# Changing an antibody Fv against probable small nuclear ribonucleoprotein G

The site on probable small nuclear ribonucleoprotein G poses a problem of mixed chemistry. Its strands present valine, isoleucine and methionine beside charged and polar side chains, so a binder must cover greasy surface without burying polar groups unpaired.

Target sequence: MSKAHPPEVKKYMDKRMMLKLNGGRAVTGILRGFDPFMNVVLDDTVEECKDNTKNNIGMVVIRGNSIVMVEALDRV

Starting Fv: VH: QVQLVQSGAEVKKPGASVKVSCKASGYDLAFYFTHWVRQAPGQGLEWMGYILSLFGIIKYNEKFRGKATMTSDTSASTAYMELSSLRSDDTAVYYCARNSELGRLLAYWGQGTTVTVSS VL: DIVMTQSPSTLSASVGDRVTITCKASQDISKNLAWYQQKPGKAPKLLISDASTLESGVPSRFSGSGSGTEFTLTISSLQPDDFATYFCQQYYNNAFTFGQGTKLEIK

Computed backbone of the complex, before any changes:
């Protein structure tokens, strides 16, 4: 299901993380919330498109079933 | 198909309150921000705030803090906005809108609810 | 607060004309700017995101440009369906400020 577990994500609360999504999409943003199904809320979110353009998309919900990989960008 | 259907027009006296509903279909309301936007007669659009029932996130435009109260009932797939202590300058069309995928933009709009406040 | 200022407030034009509407932001908002079209009695319709990206189903005669503080919406050849009010909106911060609108009227 998810490549990361909720306990591993909990320490990144209020830290910037990168999520690789289905379809080759990626987002980076500040983790503001998560649930047991890895549904998350990110803030100050930047979407990295396949053509390497970057879009500021603000506060967003990412569905857990769309997450392929989780990578922390900030030290925890 | 994503659709937002709002409650009907309301006529109110000054000092009353009104609660506008926004029934969502074609998606799970819990996972999307519902925005409220007002348009006074002959005026532009004013963003009032948003609500996300997942994690209980609510943000108000400070202009409308204390005037507007946003709530939702995910089991009914319905968002609500209540306006209190109505004045004549609260006369407007009130829209609900849902964000686009990844939360960028107001891509889906309700048909609007006209609230008229007159003595 | 980020203030969005549109010009002109009203624009009269004929079918076939090229028209340009300008939106200015009170601070740098990068490309976080959307354009909406609104017809009388109808909800706004999203046309352009990220200053220049056409939304699905929007005719190619619509285009957007700009970055930072100054943005334009251009309609290359007006059609009867294009007479409406146009709004810009910033989403650089979570406050979602709209411009005051530009009414495009038939001459």

Structures and outcomes alike come from computed predictions, and nothing here is measured. Binder residues carry H: or L: for the heavy or light chain, target residues have no prefix, and numbering is sequential along each chain.

## Step 1: H:Val33 and L:Ser32

With valine in place of H:Phe33 and serine in place of L:Asn32, predicted binding falls far below that of the starting design. H:Phe33 rests on the target's Met59 and Val60, while L:Asn32 only grazes Asn56. The variant has no reliable pose. Valine may be too short to replace the ring, though the serine could also contribute.

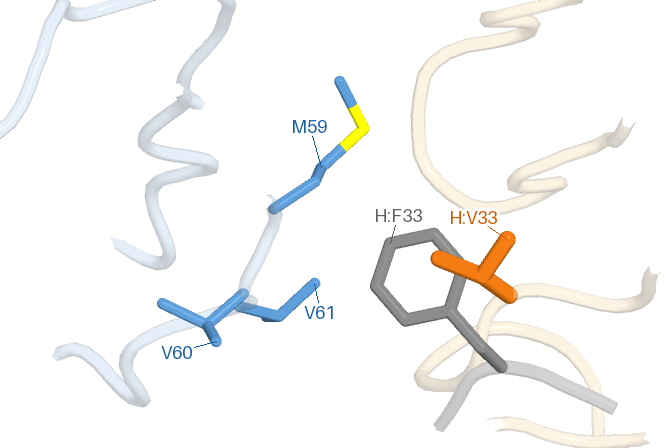
Valine in place of H:Phe33 near Met59, Val60 and Val61, with the old side chain gray, the new one orange and target residues blue. The close-ups each come from a single predicted structure, whose polar contacts are dashed; the text follows the consensus of the predictions, so the two can differ.

## Step 2: H:Tyr33 and H:Thr103

Tyrosine in place of H:Phe33, with threonine in place of H:Gly103, renders the binder far less potent in the prediction. No dependable placement emerges. Tyrosine would bring a hydroxyl toward nonpolar Met59 and Val60, and threonine adds a branch where glycine skims Val60. Either could spoil the fit.

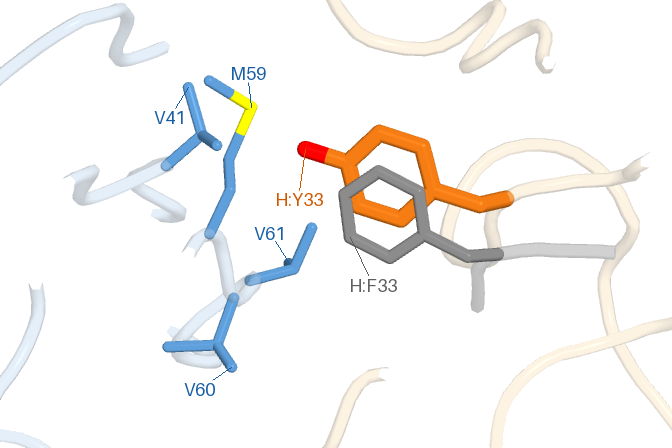
Tyrosine in place of H:Phe33, with Val41, Met59, Val60 and Val61.

## Step 3: H:Phe52, H:Met55 and L:Glu91

If the binder takes phenylalanine in place of H:Leu52, methionine in place of H:Phe55 and glutamate in place of L:Tyr91, its complex is expected to form far less readily. Originally H:Leu52 meets Val61, H:Phe55 covers Gly33, Phe34, Asp35 and Val41, and L:Tyr91 brushes Asn56. The new pose is uncertain, leaving crowding, ring loss and added charge as possible causes.

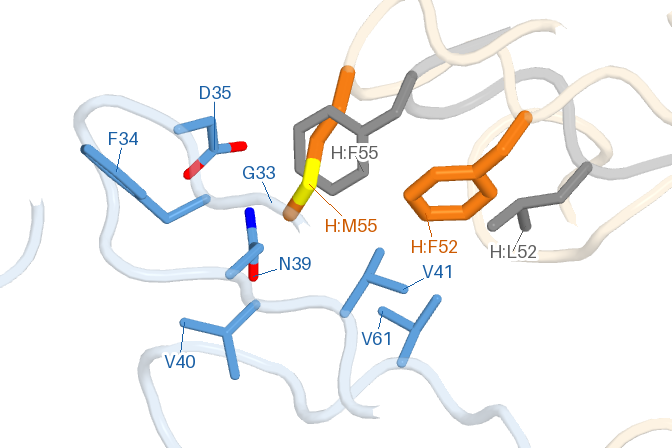
Methionine in place of H:Phe55 and phenylalanine in place of H:Leu52, near Phe34, Asp35, Val41 and Val61.

## Step 4: H:Leu31 and H:Arg103

Predicted affinity goes up with leucine in place of H:Phe31 and arginine in place of H:Gly103, and both carry forward. Leucine keeps the contacts with Asn39 and Arg63. Where glycine hardly reaches Val60, arginine forms a salt bridge with Glu47 and leans on Ile57, which plausibly outweighs the nearby positive charge of Arg25. L:Asn32 also gains a hydrogen bond to the Asn56 backbone. Neither change is tested alone.

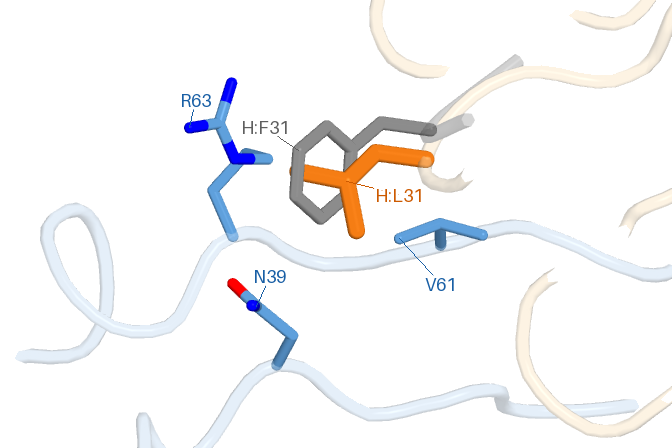
Leucine in place of H:Phe31, with Asn39, Val61 and Arg63.

## Step 5: H:Val33, H:Phe102 and H:Phe103

Now, with valine in place of H:Phe33 and phenylalanine in place of both H:Leu102 and H:Arg103, modelled binding gets much worse than in the best design so far. The variant cannot be placed reliably. It gives up the ring on Met59 and the charge paired with Glu47, and adds bulk where leucine sits loosely near Leu21 and Ile62.

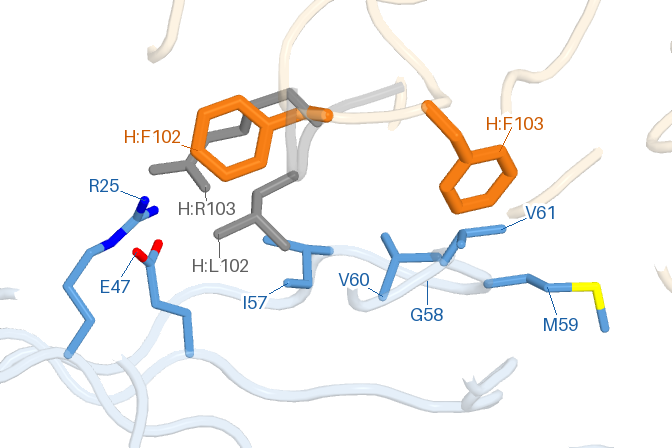
Phenylalanine in place of H:Leu102 and H:Arg103, laid onto the earlier pose near Arg25, Glu47, Ile57 and Val60.

## Step 6: H:Met52 and L:Asn92

The variant with methionine in place of H:Leu52 and asparagine in place of L:Tyr92 looks like a large setback in predicted binding. Methionine still meets Val61, asparagine grazes Asn56 as tyrosine does, and H:Phe33 gains contact with Val61. These contacts do not explain the loss.

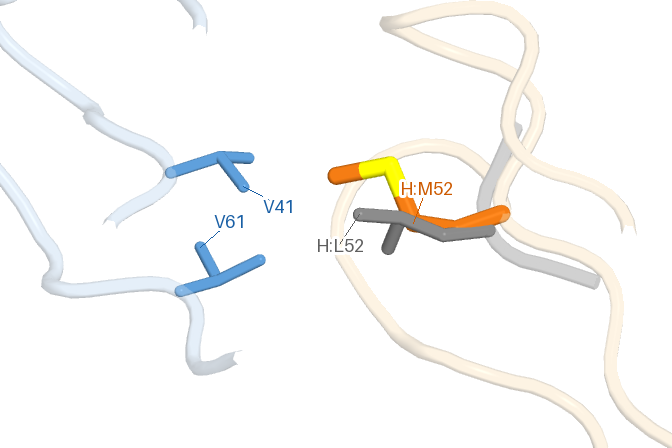
Methionine in place of H:Leu52, with Val41 and Val61.

## Step 7: H:Asn56 and H:Met102

With asparagine in place of H:Gly56 and methionine in place of H:Leu102, the variant outperforms the best design so far in computed binding, and both changes stay. Leucine's glancing contacts give way to methionine packed against Leu21 and Ile62, perhaps because an unbranched chain reaches farther. Neither H:Gly56 nor H:Asn56 holds a steady contact, but an effect on loop shape remains possible.

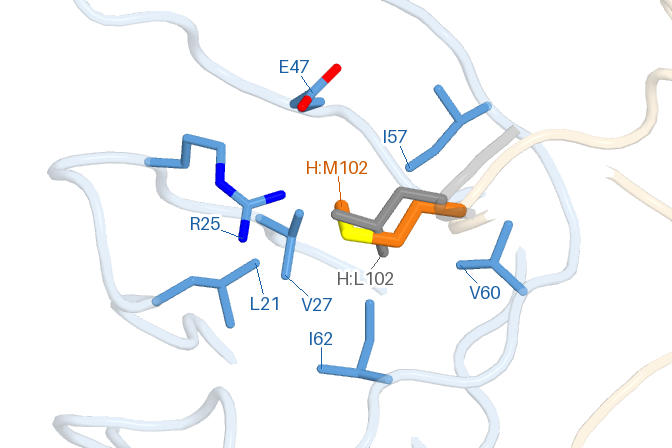
Methionine in place of H:Leu102, near Leu21, Ile57, Val60 and Ile62.

## Step 8: H:Val33, H:Arg55 and H:Thr103

Valine in place of H:Phe33, arginine in place of H:Phe55 and threonine in place of H:Arg103 are predicted to render the binder far less potent. No trustworthy pose results. The rings on Met59 and the Gly33 to Asp35 stretch are gone, and threonine cannot form the Glu47 salt bridge, so several losses may combine.

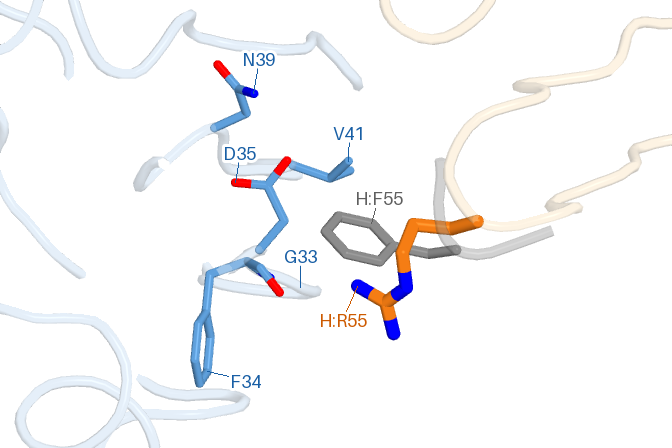
Arginine in place of H:Phe55, laid onto the earlier pose near Gly33, Phe34, Asp35 and Val41.

## Step 9: H:Val31 and H:Lys103

If the binder takes valine in place of H:Leu31 and lysine in place of H:Arg103, its complex is expected to form less readily. Valine touches Arg63 instead of Asn39. Lysine keeps the charge but loses Glu47 and Ile57, merely skimming Val60. This suggests that arginine's reach and flat guanidinium group matter, though valine may share the cost.

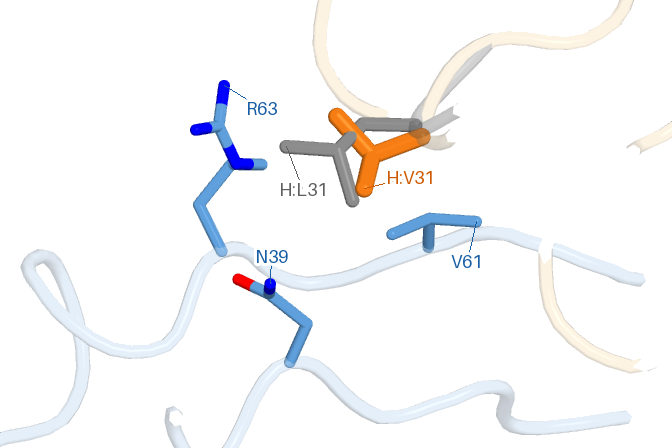
Valine in place of H:Leu31, with Asn39, Val61 and Arg63.

## Step 10: H:Met33 and H:Thr54

Predicted affinity goes down with methionine in place of H:Phe33 and threonine in place of H:Leu54. Methionine preserves the Met59 contact. Leucine lies against Asp35 and Val61, whereas threonine scarcely reaches Asp35. Reduced nonpolar coverage is a likely cost, and methionine's flexibility may be another.

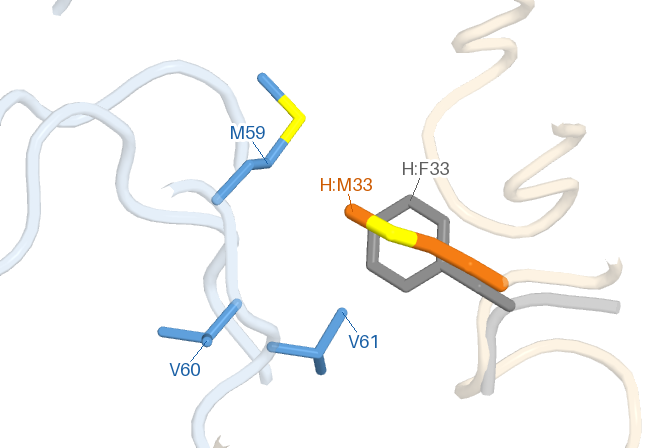
Methionine in place of H:Phe33, with Met59, Val60 and Val61.

## Step 11: H:His55 and H:Val102

When it comes to histidine in place of H:Phe55 and valine in place of H:Met102, modelled binding gets worse. Histidine keeps Gly33 and finds Met13 but leaves Phe34, Asp35 and Val41. Valine loses Leu21 and Ile62 and only brushes Ile57. H:Leu52 picks up Val41 and H:Leu54 picks up Phe34 and Asn39, apparently without compensating for the smaller side chains.

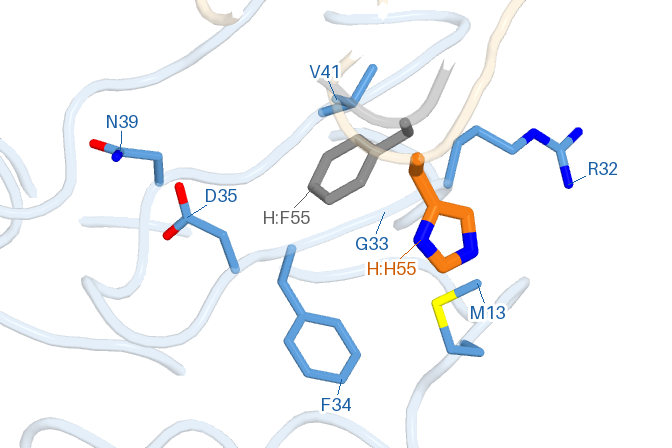
Histidine in place of H:Phe55, near Met13, Gly33, Phe34, Asp35 and Val41.

## Step 12: H:Gly99 and L:Asp94

Glycine in place of H:Asn99, with aspartate in place of L:Asn94, looks like a long stride backward for predicted binding. Neither position contacts the target steadily, before or after. Elsewhere, H:Arg103 comes off Ile57 and H:Arg104 off Gly58, while H:Met102 gains Glu47 and Ile57. Glycine may loosen the third heavy-chain loop, or the added negative charge may be unfavorable.

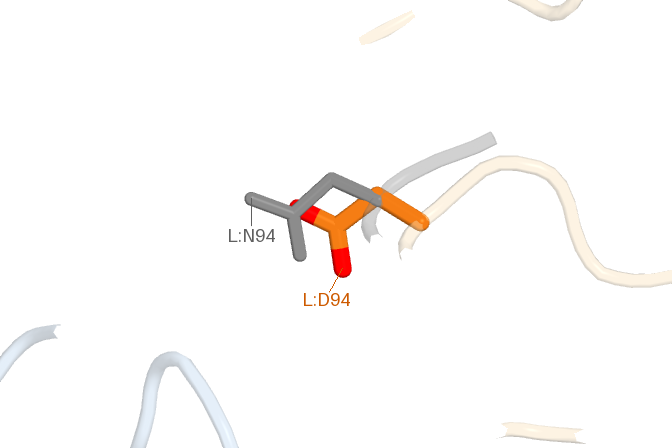
Aspartate in place of L:Asn94, with no target residue close enough to draw.

## Step 13: H:Leu55 and L:Asp32

With leucine in place of H:Phe55 and aspartate in place of L:Asn32, the variant greatly underperforms the best design so far in computed binding. The pose shifts, and leucine meets Tyr12 instead of the patch around Phe34. Aspartate loses the light touch on Asn56, H:Ile57 leaves Val41, and H:Arg104 loses its hydrogen bond to the target's Ile57 backbone. The flat ring may help fix the binder's orientation, although the new charge could also disturb it.

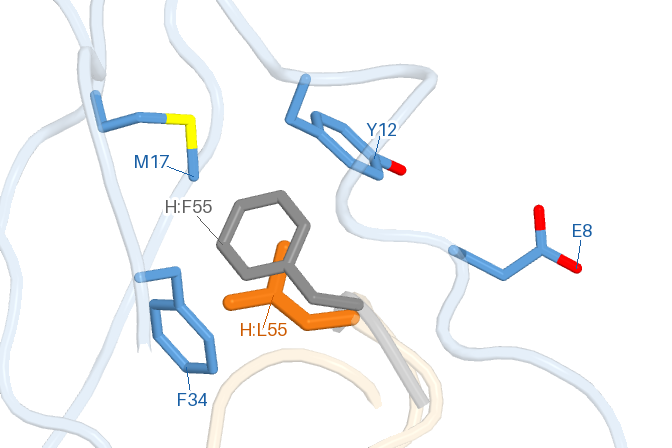
Leucine in place of H:Phe55 near Glu8, Tyr12, Met17 and Phe34, with the old binder laid onto the new pose.

## Step 14: H:Met31 and H:Val50

Methionine in place of H:Leu31, with valine in place of H:Tyr50, renders the binder less potent in the prediction. Methionine keeps Asn39 and adds Arg63, H:Phe33 gains Val61, and valine loses only a faint contact with Met59. The contacts explain little, though tyrosine might support neighboring binder residues.

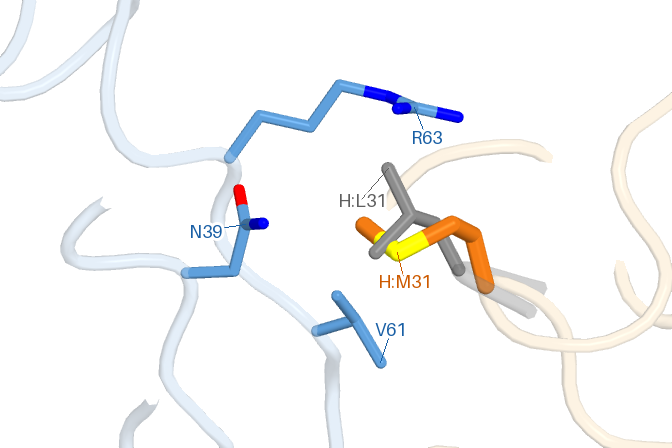
Methionine in place of H:Leu31, with Asn39, Val61 and Arg63.

## Step 15: H:Phe29, L:Thr32 and L:Pro95

If the binder takes phenylalanine in place of H:Leu29, threonine in place of L:Asn32 and proline in place of L:Ala95, its complex is expected to form more readily. All three are kept. Threonine grazes Asn56 as asparagine does, and the other two positions remain without steady contact. H:Leu31 gains Val61, so the benefit may come indirectly through loop shape.

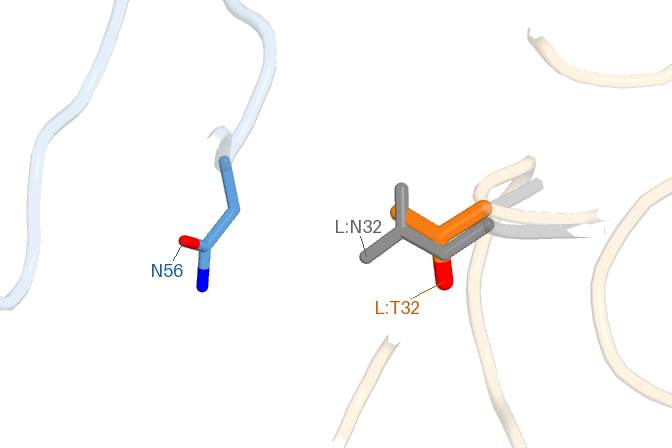
Threonine in place of L:Asn32, beside Asn56.

## What this target wants

The best design overall combines the changes of steps 4, 7 and 15. It is predicted to bind far better than the start, with a confidently modelled interface.

Final Fv: VH: QVQLVQSGAEVKKPGASVKVSCKASGYDFALYFTHWVRQAPGQGLEWMGYILSLFNIIKYNEKFRGKATMTSDTSASTAYMELSSLRSDDTAVYYCARNSEMRRLLAYWGQGTTVTVSS VL: DIVMTQSPSTLSASVGDRVTITCKASQDISKTLAWYQQKPGKAPKLLISDASTLESGVPSRFSGSGSGTEFTLTISSLQPDDFATYFCQQYYNNPFTFGQGTKLEIK

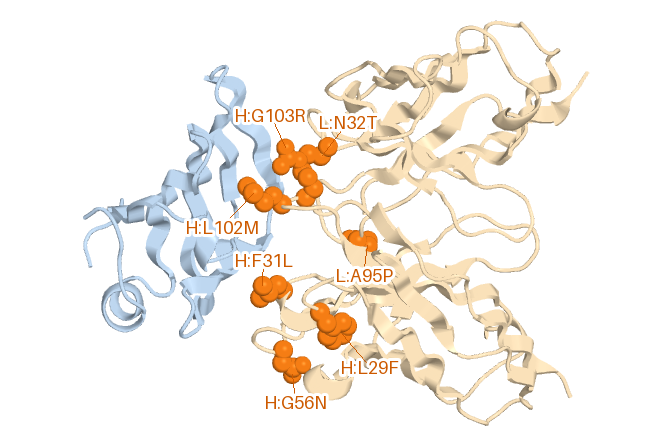
The whole final complex, with the target pale blue, the binder pale orange and side chains that differ from the start as orange spheres.

The predictions favor a largely nonpolar interface carried by the heavy chain. They prefer the rings of H:Phe33 on Met59 and Val60 and of H:Phe55 across Gly33, Phe34, Asp35 and Val41. Aliphatic side chains fill in around them: H:Leu31 on Asn39, Val61 and Arg63, H:Leu52 on Val61, H:Leu54 on Asp35, and H:Ile57 on Val41 and Met59. The long, flexible H:Met102 reaches Leu21 and Ile62.

Polar contacts complete the fit. H:Arg103 pairs with Glu47, H:Tyr32 hydrogen-bonds to Arg63, and H:Arg104 hydrogen-bonds to the target's Ile57 backbone.

Because every step combines changes, each preference is an inference. The predictions disfavor variants that replace H:Phe33, H:Phe55 or H:Leu52, shorten H:Leu54 or H:Met102, or exchange H:Arg103, even for lysine. They also argue against treating loop positions without target contacts as free to change.